Reviewing a minibinder against a Sarcocystidae protein related to Zgc:66430

A tyrosine stood out in this site, an aromatic ring on a helix in a surface rich in acidic side chains and dotted with arginines and prolines. It belonged to the target, a Sarcocystidae protein annotated as "Novel protein (Zgc:66430), related", of which the sequence here may be a single domain. All structures were predicted, and every binding outcome was computed from them rather than measured.

Target sequence: MKRQQPDRNNSEAACQKQRRLEENPDVKGTGCCCSSEEAAALLQPHMQDLDGIQAELQKLEEECAKQQMVVQKEFDEKKKPVLVKRQEIIDKIPGFWCRCLRNHPQLAYLVEEDIPVLEHLKRIDLDDNIDEHGSYKIKFTFDEGAKAYMEPLVLEKHVQFHNDPCSEEVVSVTEITWKEGKSPVAAAEAKRAGDAEDDIDVVSFFEWFTKKPSEAAARLEVGEIIRREIWHAPVPYFLDEVADIDEDDDEELSDDEDEEDGSENANEGDGDEDDEGDE

Starting minibinder, 67 residues: SRRARKRLLLRYLNFSYDLKQIMKRALYDYLKGRGFSQAETKAAVRALEDFFLDINNYVGREIKRMP

Here is the predicted structure of the unmutated complex.
């Protein structure tokens, strides 16, 4: 809880040290310089009072946190009509949310069978921080073309947190009915069940819409990715411009053809000059 | 091989999820045992979640750069 700055206390105020020596000569040493056992004895007559003071401070911290939450909720309500306007504009851009999701670094590696369905994702609605625990609801609305793949066309999930923020509960989630042969969830499961080792970690985006995801699908933190990152500023994700701030001033430079082994870089990567013989 | 490395990084993302859940529990229990308020403890766990999200984004971008 605190900063390290300031005065640390050495801070234990030398003044207190001197006062204790003068007031309690029977105590061996002063609070600053005495043993830990002697320090505990000096403290013991005051522990109940100090514990009470600590409880008062903690109560004020909790009250401050409650007021911060009230302010946050008030402005979340004010944002809602602005976000409605945003969605009206997004409605005019085909595949907007699909592209945002595909460009997110943790979601770019889902099964390819997700894409034909996600292209029909028209609208995302987020109801974030609906209680003091940070619970949320997300609704995905698909256009009519998604009927070729699934019903219903509106998928909802309600994730509840509790006083213990390490526990979460899926209160409700829409059950998806897939058309025969069209399920990306089934495609991912089939790949995980097959013989190829590379496929053991394959998941579908739509596996997140379950009450109890498989171990592989548990890593799909779709709600957290949306509510913490994409929802607040989707355009950079649409443009695939979210941050390579880390340094790559020289990113374009690396296309410098100096990799002279006579090949280009990634595309053919000369490392490939060799005899691969692999895989 | 490059496919094997890419697979390992994807499995790291799965492993990091489990690690994050363990660390969230440990952090929560530690702070509650030290008398921090519920609000302070929740904020710290949230910050840990944000940190893992940032790390995992970094890993995801690294995988994206692999040929």
């Amino acid at each position: 809880m605190k900063r390290q700055q300031p005065d640390r206390n050495n801070s234990e105020a030398a003044c207190q040290k001197q006062r204790r020596l003068e007031e309690n000569p029977d105590v061996k040493g002063t609070g600053c310089c005495c043993s830990s056992e002697e320090a505990a004895a000096l403290l013991q007559p005051h522990m109940q009072d100090l514990d009470g003071i600590q409880a008062e401070l903690q109560k004020l911290e909790e009250e401050c946190a409650k007021q911060q939450m009230v302010v946050q909720k008030e402005f979340d309500e004010k944002k809602k009509p602005v976000l409605v306007k945003r969605q009206e504009i997004i409605d005019k851009i085909p595949g907007f949310w699909c592209r945002c999701l595909r460009n997110h670094p943790q979601l770019a590696y889902l099964v390819e069978e997700d894409i034909p369905v996600l292209e029909h994702l028209k609208r995302i609605d987020l109801d974030d921080n609906i209680d003091e625990h940070g619970s949320y609801k997300i609704k995905f609305t698909f256009d009519e073309g998604a009927k070729a793949y699934m019903e219903p066309l509106v998928l909802e999930k309600h994730v509840q947190f509790h006083n213990d923020p390490c526990s979460e509960e899926v209160v409700s989630v829409t059950e998806i009915t897939w058309k025969e042969g069209k399920s990306p969830v089934a495609a991912a499961e089939a790949k995980r069940a097959g013989d190829a080792e590379d496929d053991i970690d394959v998941v579908s985006f739509f596996e997140w819409f379950t009450k109890k995801p498989s171990e592989a699908a548990a890593r799909l933190e779709v709600g957290e990715i949306i509510r913490r990152e994409i929802w607040h500023a989707p355009v950079p994700y649409f443009l695939d411009e979210v941050a390579d701030i880390d340094e790559d001033d020289d990113e374009e430079l690396s296309d410098d053809e100096d990799e002279e082994d006579g090949s280009e870089n990634a595309n053919e990567g000369d490392g490939d000059e060799d005899d691969e013989g692999d895989e | 091989s490059r496919r094997a490395r890419k697979r390992l990084l994807l499995r790291y993302l799965n492993f990091s999820y489990d690690l994050k859940q363990i660390m969230k529990r440990a952090l929560y229990d530690y702070l509650k045992g030290r008398g921090f308020s519920q609000a302070e403890t929740k904020a710290a766990v949230r910050a840990l979640e944000d940190f893992f999200l940032d790390i995992n984004n970094y890993v995801g971008r690294e995988i994206k750069r692999m040929p």

The starting binder met the target with two helices. On the first, Tyr17 lay against the target's Arg219 and Glu221, while Lys24, Arg25 and Tyr28 faced the target loop containing Asp164, Pro165 and Cys166. The second ran from that loop past the target's Arg228 and Glu229 to its Pro105, Gln106 and the tyrosine, Tyr109. Each mutant was made from the best design so far, called the template, and compared with it.

Gln38Leu, in the binder's second helix, was predicted to be neutral. The glutamine had hydrogen-bonded to the backbone of the target's Asn163, and the leucine rested against that residue in a shifted pose. Nonpolar contact may have made up for the lost bond. The starting design remained the template.

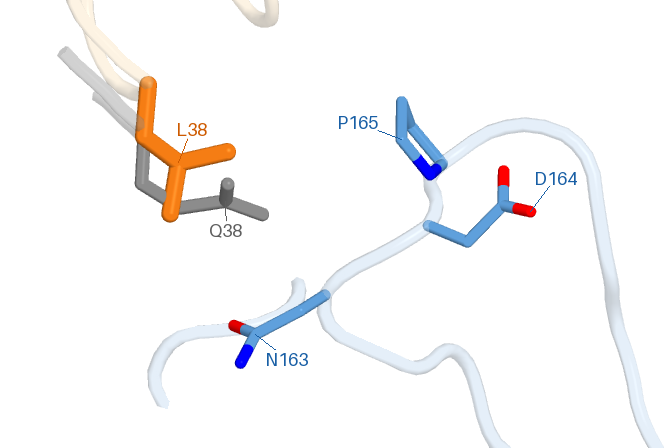
Gln38Leu is shown with the old side chain in gray, the new one in orange and the target's Asn163, Asp164 and Pro165 in blue. These views use one predicted model apiece and draw its polar contacts as dashes; the text follows the consensus of the predictions, so the two can differ.

Tyr28Glu, in the first helix, was predicted to weaken binding and was dropped. The tyrosine had covered the target's Pro165 and Cys166. Glutamate still reached the proline but lost the cysteine, and it brought a negative charge close to the target's Asp164. Repulsion and the loss of a broad ring surface were both plausible causes, although the pose and neighboring contacts also changed.

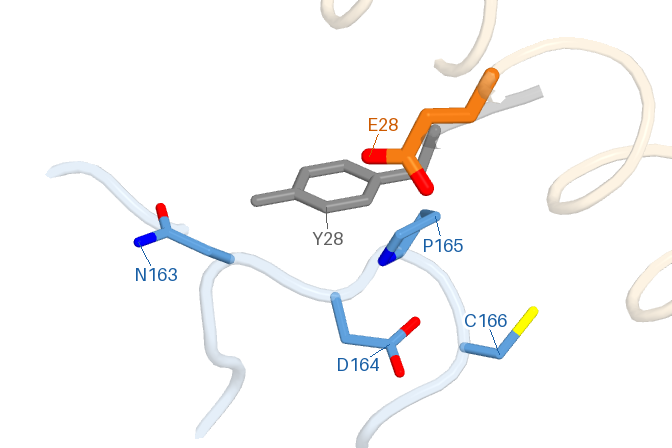
Tyr28Glu is shown with the target's Asn163, Asp164, Pro165 and Cys166.

Leu53Lys, midway along the second helix, left computed binding about the same and was not kept. Leucine had sat against the target's Arg228 and Glu229, whereas lysine touched only Glu229, without forming a salt bridge. The binder's Asp54 was also no longer close to that glutamate, so relief of repulsion may have offset the reduced packing.

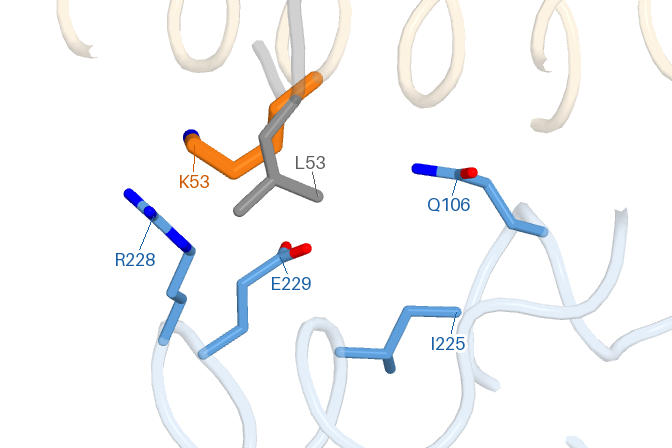
Leu53Lys is shown with the target's Gln106, Ile225, Arg228 and Glu229.

The Arg11Lys mutant ranked level with the template, which stayed in place. In the first helix, the arginine had only grazed the target's Glu197, and the lysine found no lasting partner. The pose moved, but a swap that preserved charge at the margin of the interface probably had little to alter.

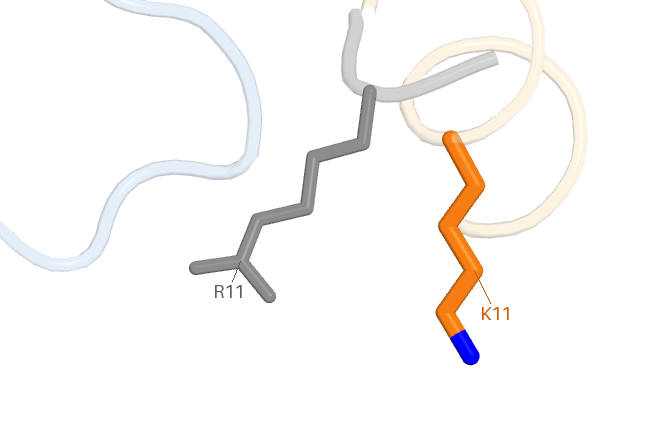
Arg11Lys is shown with the old binder laid onto the new pose and no target residue near enough to draw.

With Lys64Arg, near the end of the second helix, computed binding went up. Lysine had formed a salt bridge with the target's Asp240 and a hydrogen bond from its own backbone to the target's Tyr109. Arginine kept the salt bridge and, in place of that bond, lay against the target's Asn103 and Ala108 and hydrogen-bonded to the Asn103 backbone. Its flat guanidinium group offered more surface and more donors, which may explain the gain. The shifted pose also let the binder's Lys24 bond to the backbone of the target's Pro165. This mutant became the template.

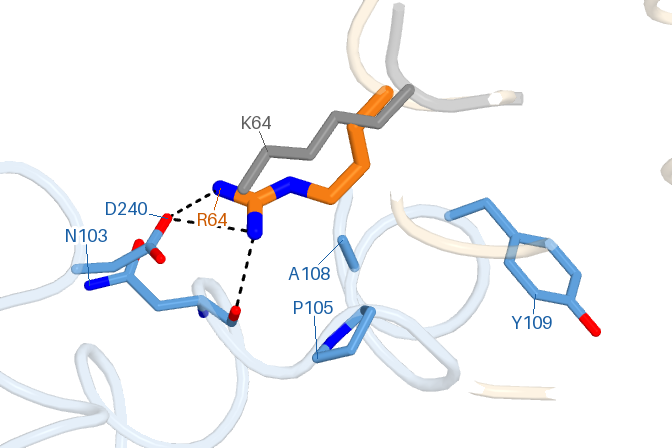
Lys64Arg is shown with the target's Asn103, Pro105, Ala108, Tyr109 and Asp240.

Asn56Leu made no appreciable difference to predicted binding and was set aside. Both side chains leaned from the second helix onto the target's Gln106, suggesting that this contact did not need the asparagine's amide. Elsewhere the altered pose traded contacts, gaining salt bridges from the binder's Arg2 and Arg3 while losing hydrogen bonds along both helices.

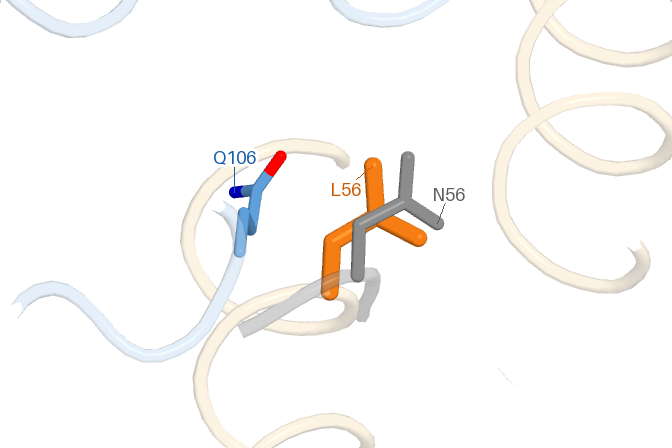
Asn56Leu is shown beside the target's Gln106.

The Tyr17Asp mutant was predicted to bind more weakly and was discarded. The ring had extended from the first helix across the target's Arg219 and Glu221. Aspartate still touched both and even formed a salt bridge with the arginine, but its charge sat close to the glutamate. A large neutral ring apparently suited this patch of mixed charge better than a short acid that attracted one neighbor and repelled the other.

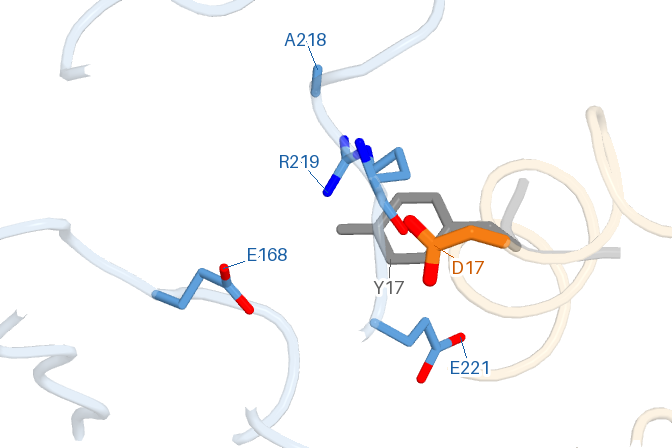
Tyr17Asp is shown with the target's Glu168, Ala218, Arg219 and Glu221.

Lys24Leu, farther along the first helix, ranked worse and was not carried forward. Lysine had both touched the target's Pro165 and donated a hydrogen bond to its backbone. Leucine, whose side chain has no donor, settled against the target's Cys166 as the pose moved. That nonpolar contact seemed a poor substitute for a polar hold on the loop.

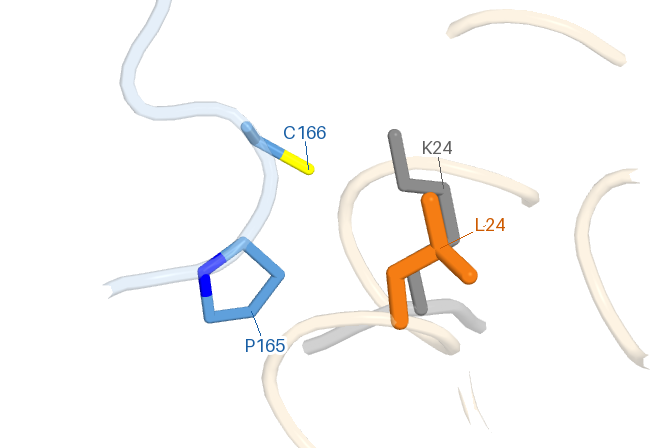
Lys24Leu is shown with the target's Pro165 and Cys166.

Arg61Asn, in the second helix, was predicted to be neutral, so the template kept its arginine. Either residue made contact with the target's Pro105 despite a change in pose, which suggested that neither length nor positive charge was essential there.

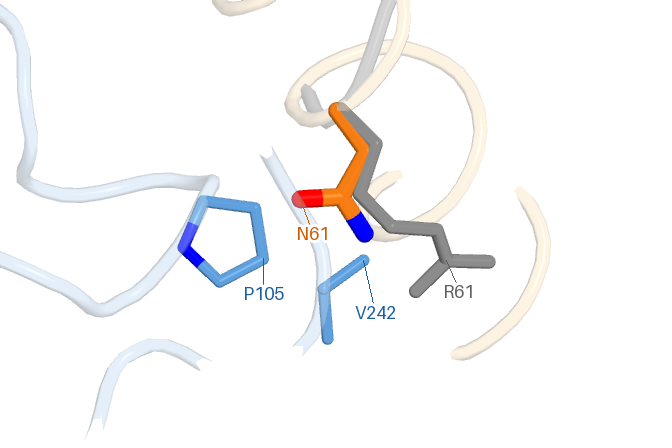
Arg61Asn is shown with the target's Pro105 and Val242, the old binder laid onto the new pose.

Glu40Arg, early in the second helix, was predicted to strengthen binding. The binder's glutamate had stood near the like charge of the target's Glu61, whereas arginine lay along that residue and formed a salt bridge with it. Turning repulsion into attraction was the likeliest explanation. The accompanying movement may have contributed too, since it brought the binder's Arg2, Lys6 and Leu10 onto the target's Glu112, Tyr109 and Asp201, respectively. The mutation joined Lys64Arg in the template.

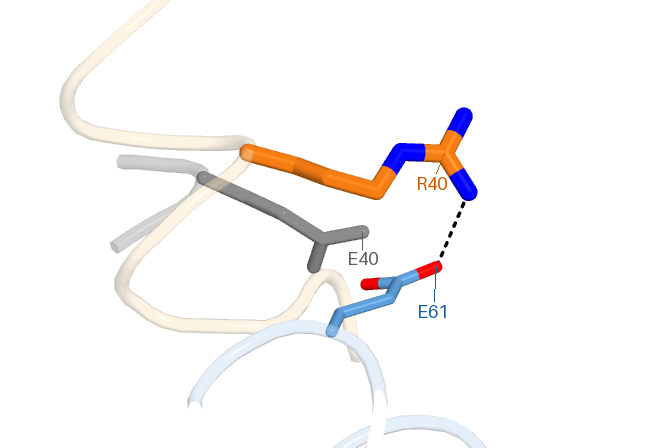
Glu40Arg is shown beside the target's Glu61.

The Leu9Phe mutant was predicted to bind more tightly. From the first helix, leucine had reached only the target's Tyr109, while phenylalanine spanned both Tyr109 and Gln106. The larger, flat ring probably fitted this aromatic and amide surface more fully. As the pose adjusted, the binder's Gly60 and Arg64 gained hydrogen bonds from their backbones to that tyrosine, and Arg64 gave up its bond to the target's Asn103. The template now carried Phe9, Arg40 and Arg64.

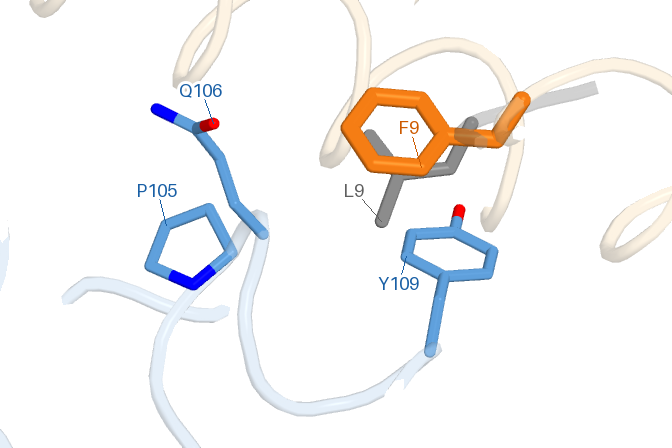
Leu9Phe is shown with the target's Pro105, Gln106 and Tyr109.

Gln38Leu, repeated on this template, again left computed binding essentially unchanged and was not adopted. Leucine lost the glutamine's hydrogen bond to the target's Asn163 but preserved the bond from its own backbone to the target's Glu62. The glutamine side chain thus appeared dispensable in both backgrounds.

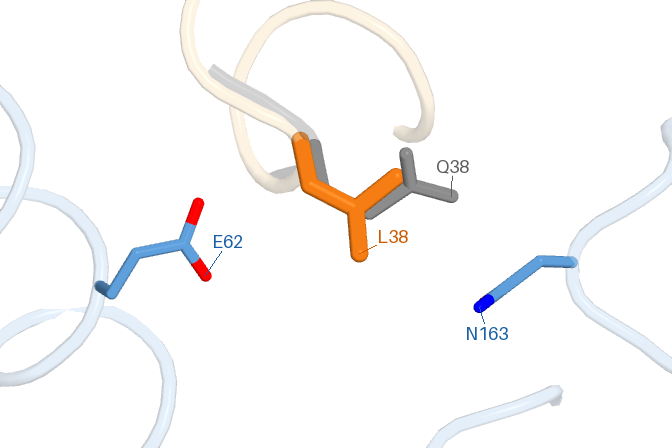
Gln38Leu is shown with the target's Glu62 and Asn163.

Arg25Gln, in the first helix, ranked about the same as the template and did not replace it. Glutamine stayed against the target's Pro165 but lost the arginine's salt bridge to the target's Asp164. Either that pairing contributed little, or a new one between the binder's Arg3 and the target's Asp199 compensated.

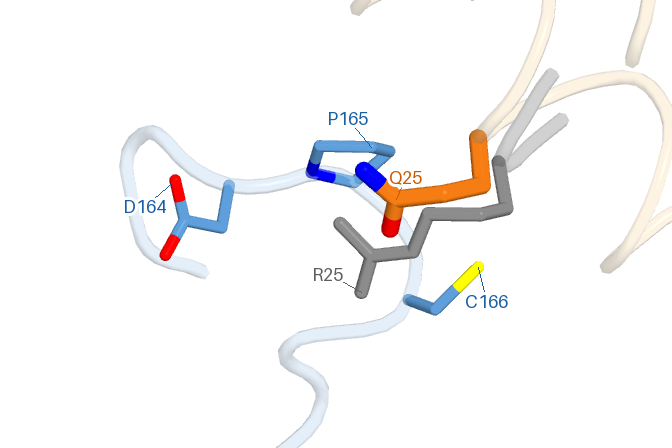
Arg25Gln is shown with the target's Asp164, Pro165 and Cys166.

Asn57Leu, in the second helix, was predicted to be deleterious and was rejected. Asparagine had rested on the target's Pro105 while hydrogen-bonding to its Gln106 and Glu229, linking segments far apart in sequence. Leucine touched the target's His104 and Pro105 but could not supply those bonds, and the binder's nearby Leu53 and Asn56 lost packing as the pose changed. Since the two side chains are similar in size, the polar amide was probably what mattered.

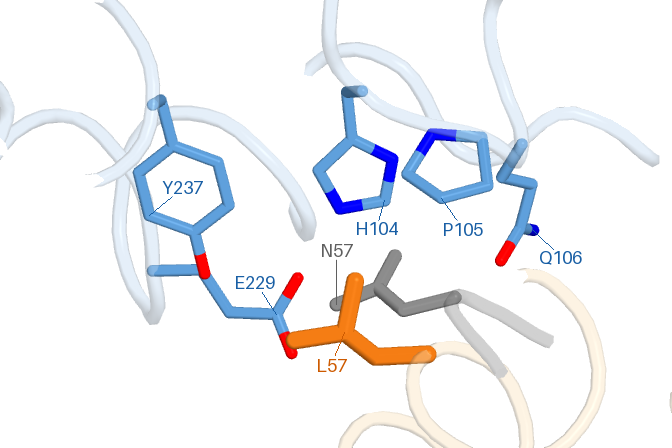
Asn57Leu is shown with the target's His104, Pro105, Gln106, Glu229 and Tyr237.

Computed binding held steady with Arg61Lys, and the template was unchanged. Lysine met the target's Pro105 just as arginine had. Together with the earlier asparagine, this pointed to a tolerant position where quite different polar side chains could supply the contact.

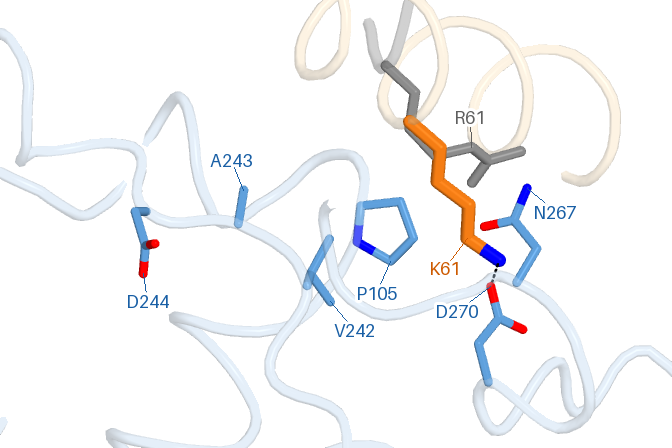
Arg61Lys is shown with the target's Pro105, Val242, Ala243, Asp244, Asn267 and Asp270.

Arg25Ile was predicted to be neutral and was not retained. Isoleucine exchanged the arginine's contacts with the target's Asp164 and Pro165 for contact with its Cys166. As with glutamine at this position, the binder's Arg3 picked up the target's Asp199, so it remained unclear whether the original salt bridge was unimportant or merely replaced.

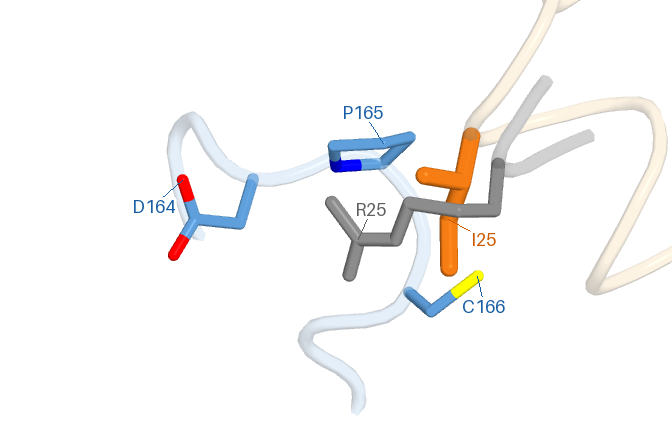
Arg25Ile is shown with the target's Asp164, Pro165 and Cys166.

Asp54Val, in the second helix, ranked neither better nor worse and was left out. Aspartate had been near the negative charge of the target's Glu229, and valine had no persistent contact with the target. Unlike Glu40Arg, this mutation removed a like charge without creating an attraction in its place, which may be why it brought no gain.

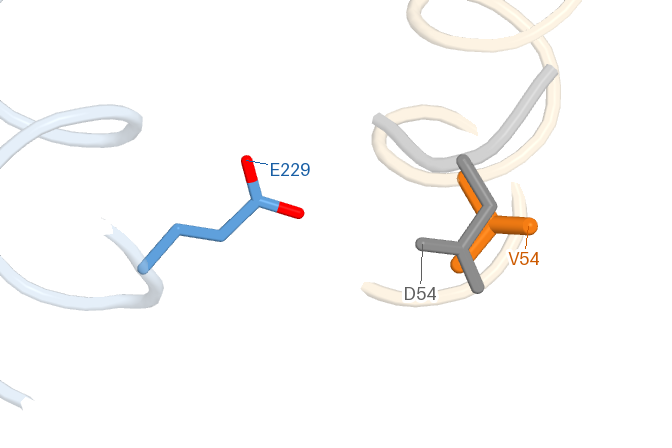
Asp54Val is shown beside the target's Glu229.

The best design overall combined Leu9Phe, Glu40Arg and Lys64Arg. It ranked far better than the starting binder, and its interface was predicted with confidence.

Final sequence: SRRARKRLFLRYLNFSYDLKQIMKRALYDYLKGRGFSQARTKAAVRALEDFFLDINNYVGREIRRMP

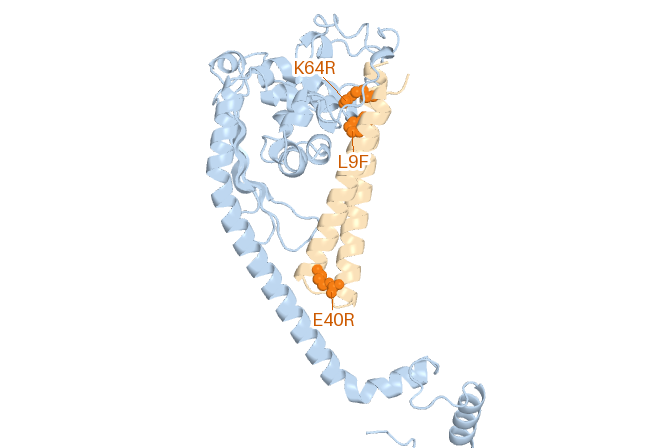
The final complex is shown with the target in pale blue, the binder in pale orange and the side chains changed by Leu9Phe, Glu40Arg and Lys64Arg as orange spheres.

On the binder's first helix, the predictions favored aromatic rings: Phe9 against the target's Gln106 and Tyr109, Tyr17 across its Arg219 and Glu221, and Tyr28 on its Pro165, with the binder's Lys24 donating a hydrogen bond to that proline's backbone. On the second helix, they favored a positive residue at position 40 opposite the target's Glu61, an amide at 57 linking the target's Gln106 and Glu229, and arginine over lysine at 64, although that arginine's contacts varied with the pose. The final model also paired the binder's Asp18 with the target's Arg219, Lys20 with the target's Glu221, and Glu49 and Asp50 with the target's Arg228, but no mutant tested these salt bridges.

Binder positions 11, 25, 38, 53, 54, 56 and 61 accepted the substitutions tried without predicted gain or loss. The predictions disfavored acids in place of the rings at 17 and 28, where target carboxylates lay close by, and leucine in place of the hydrogen-bonding side chains at 24 and 57.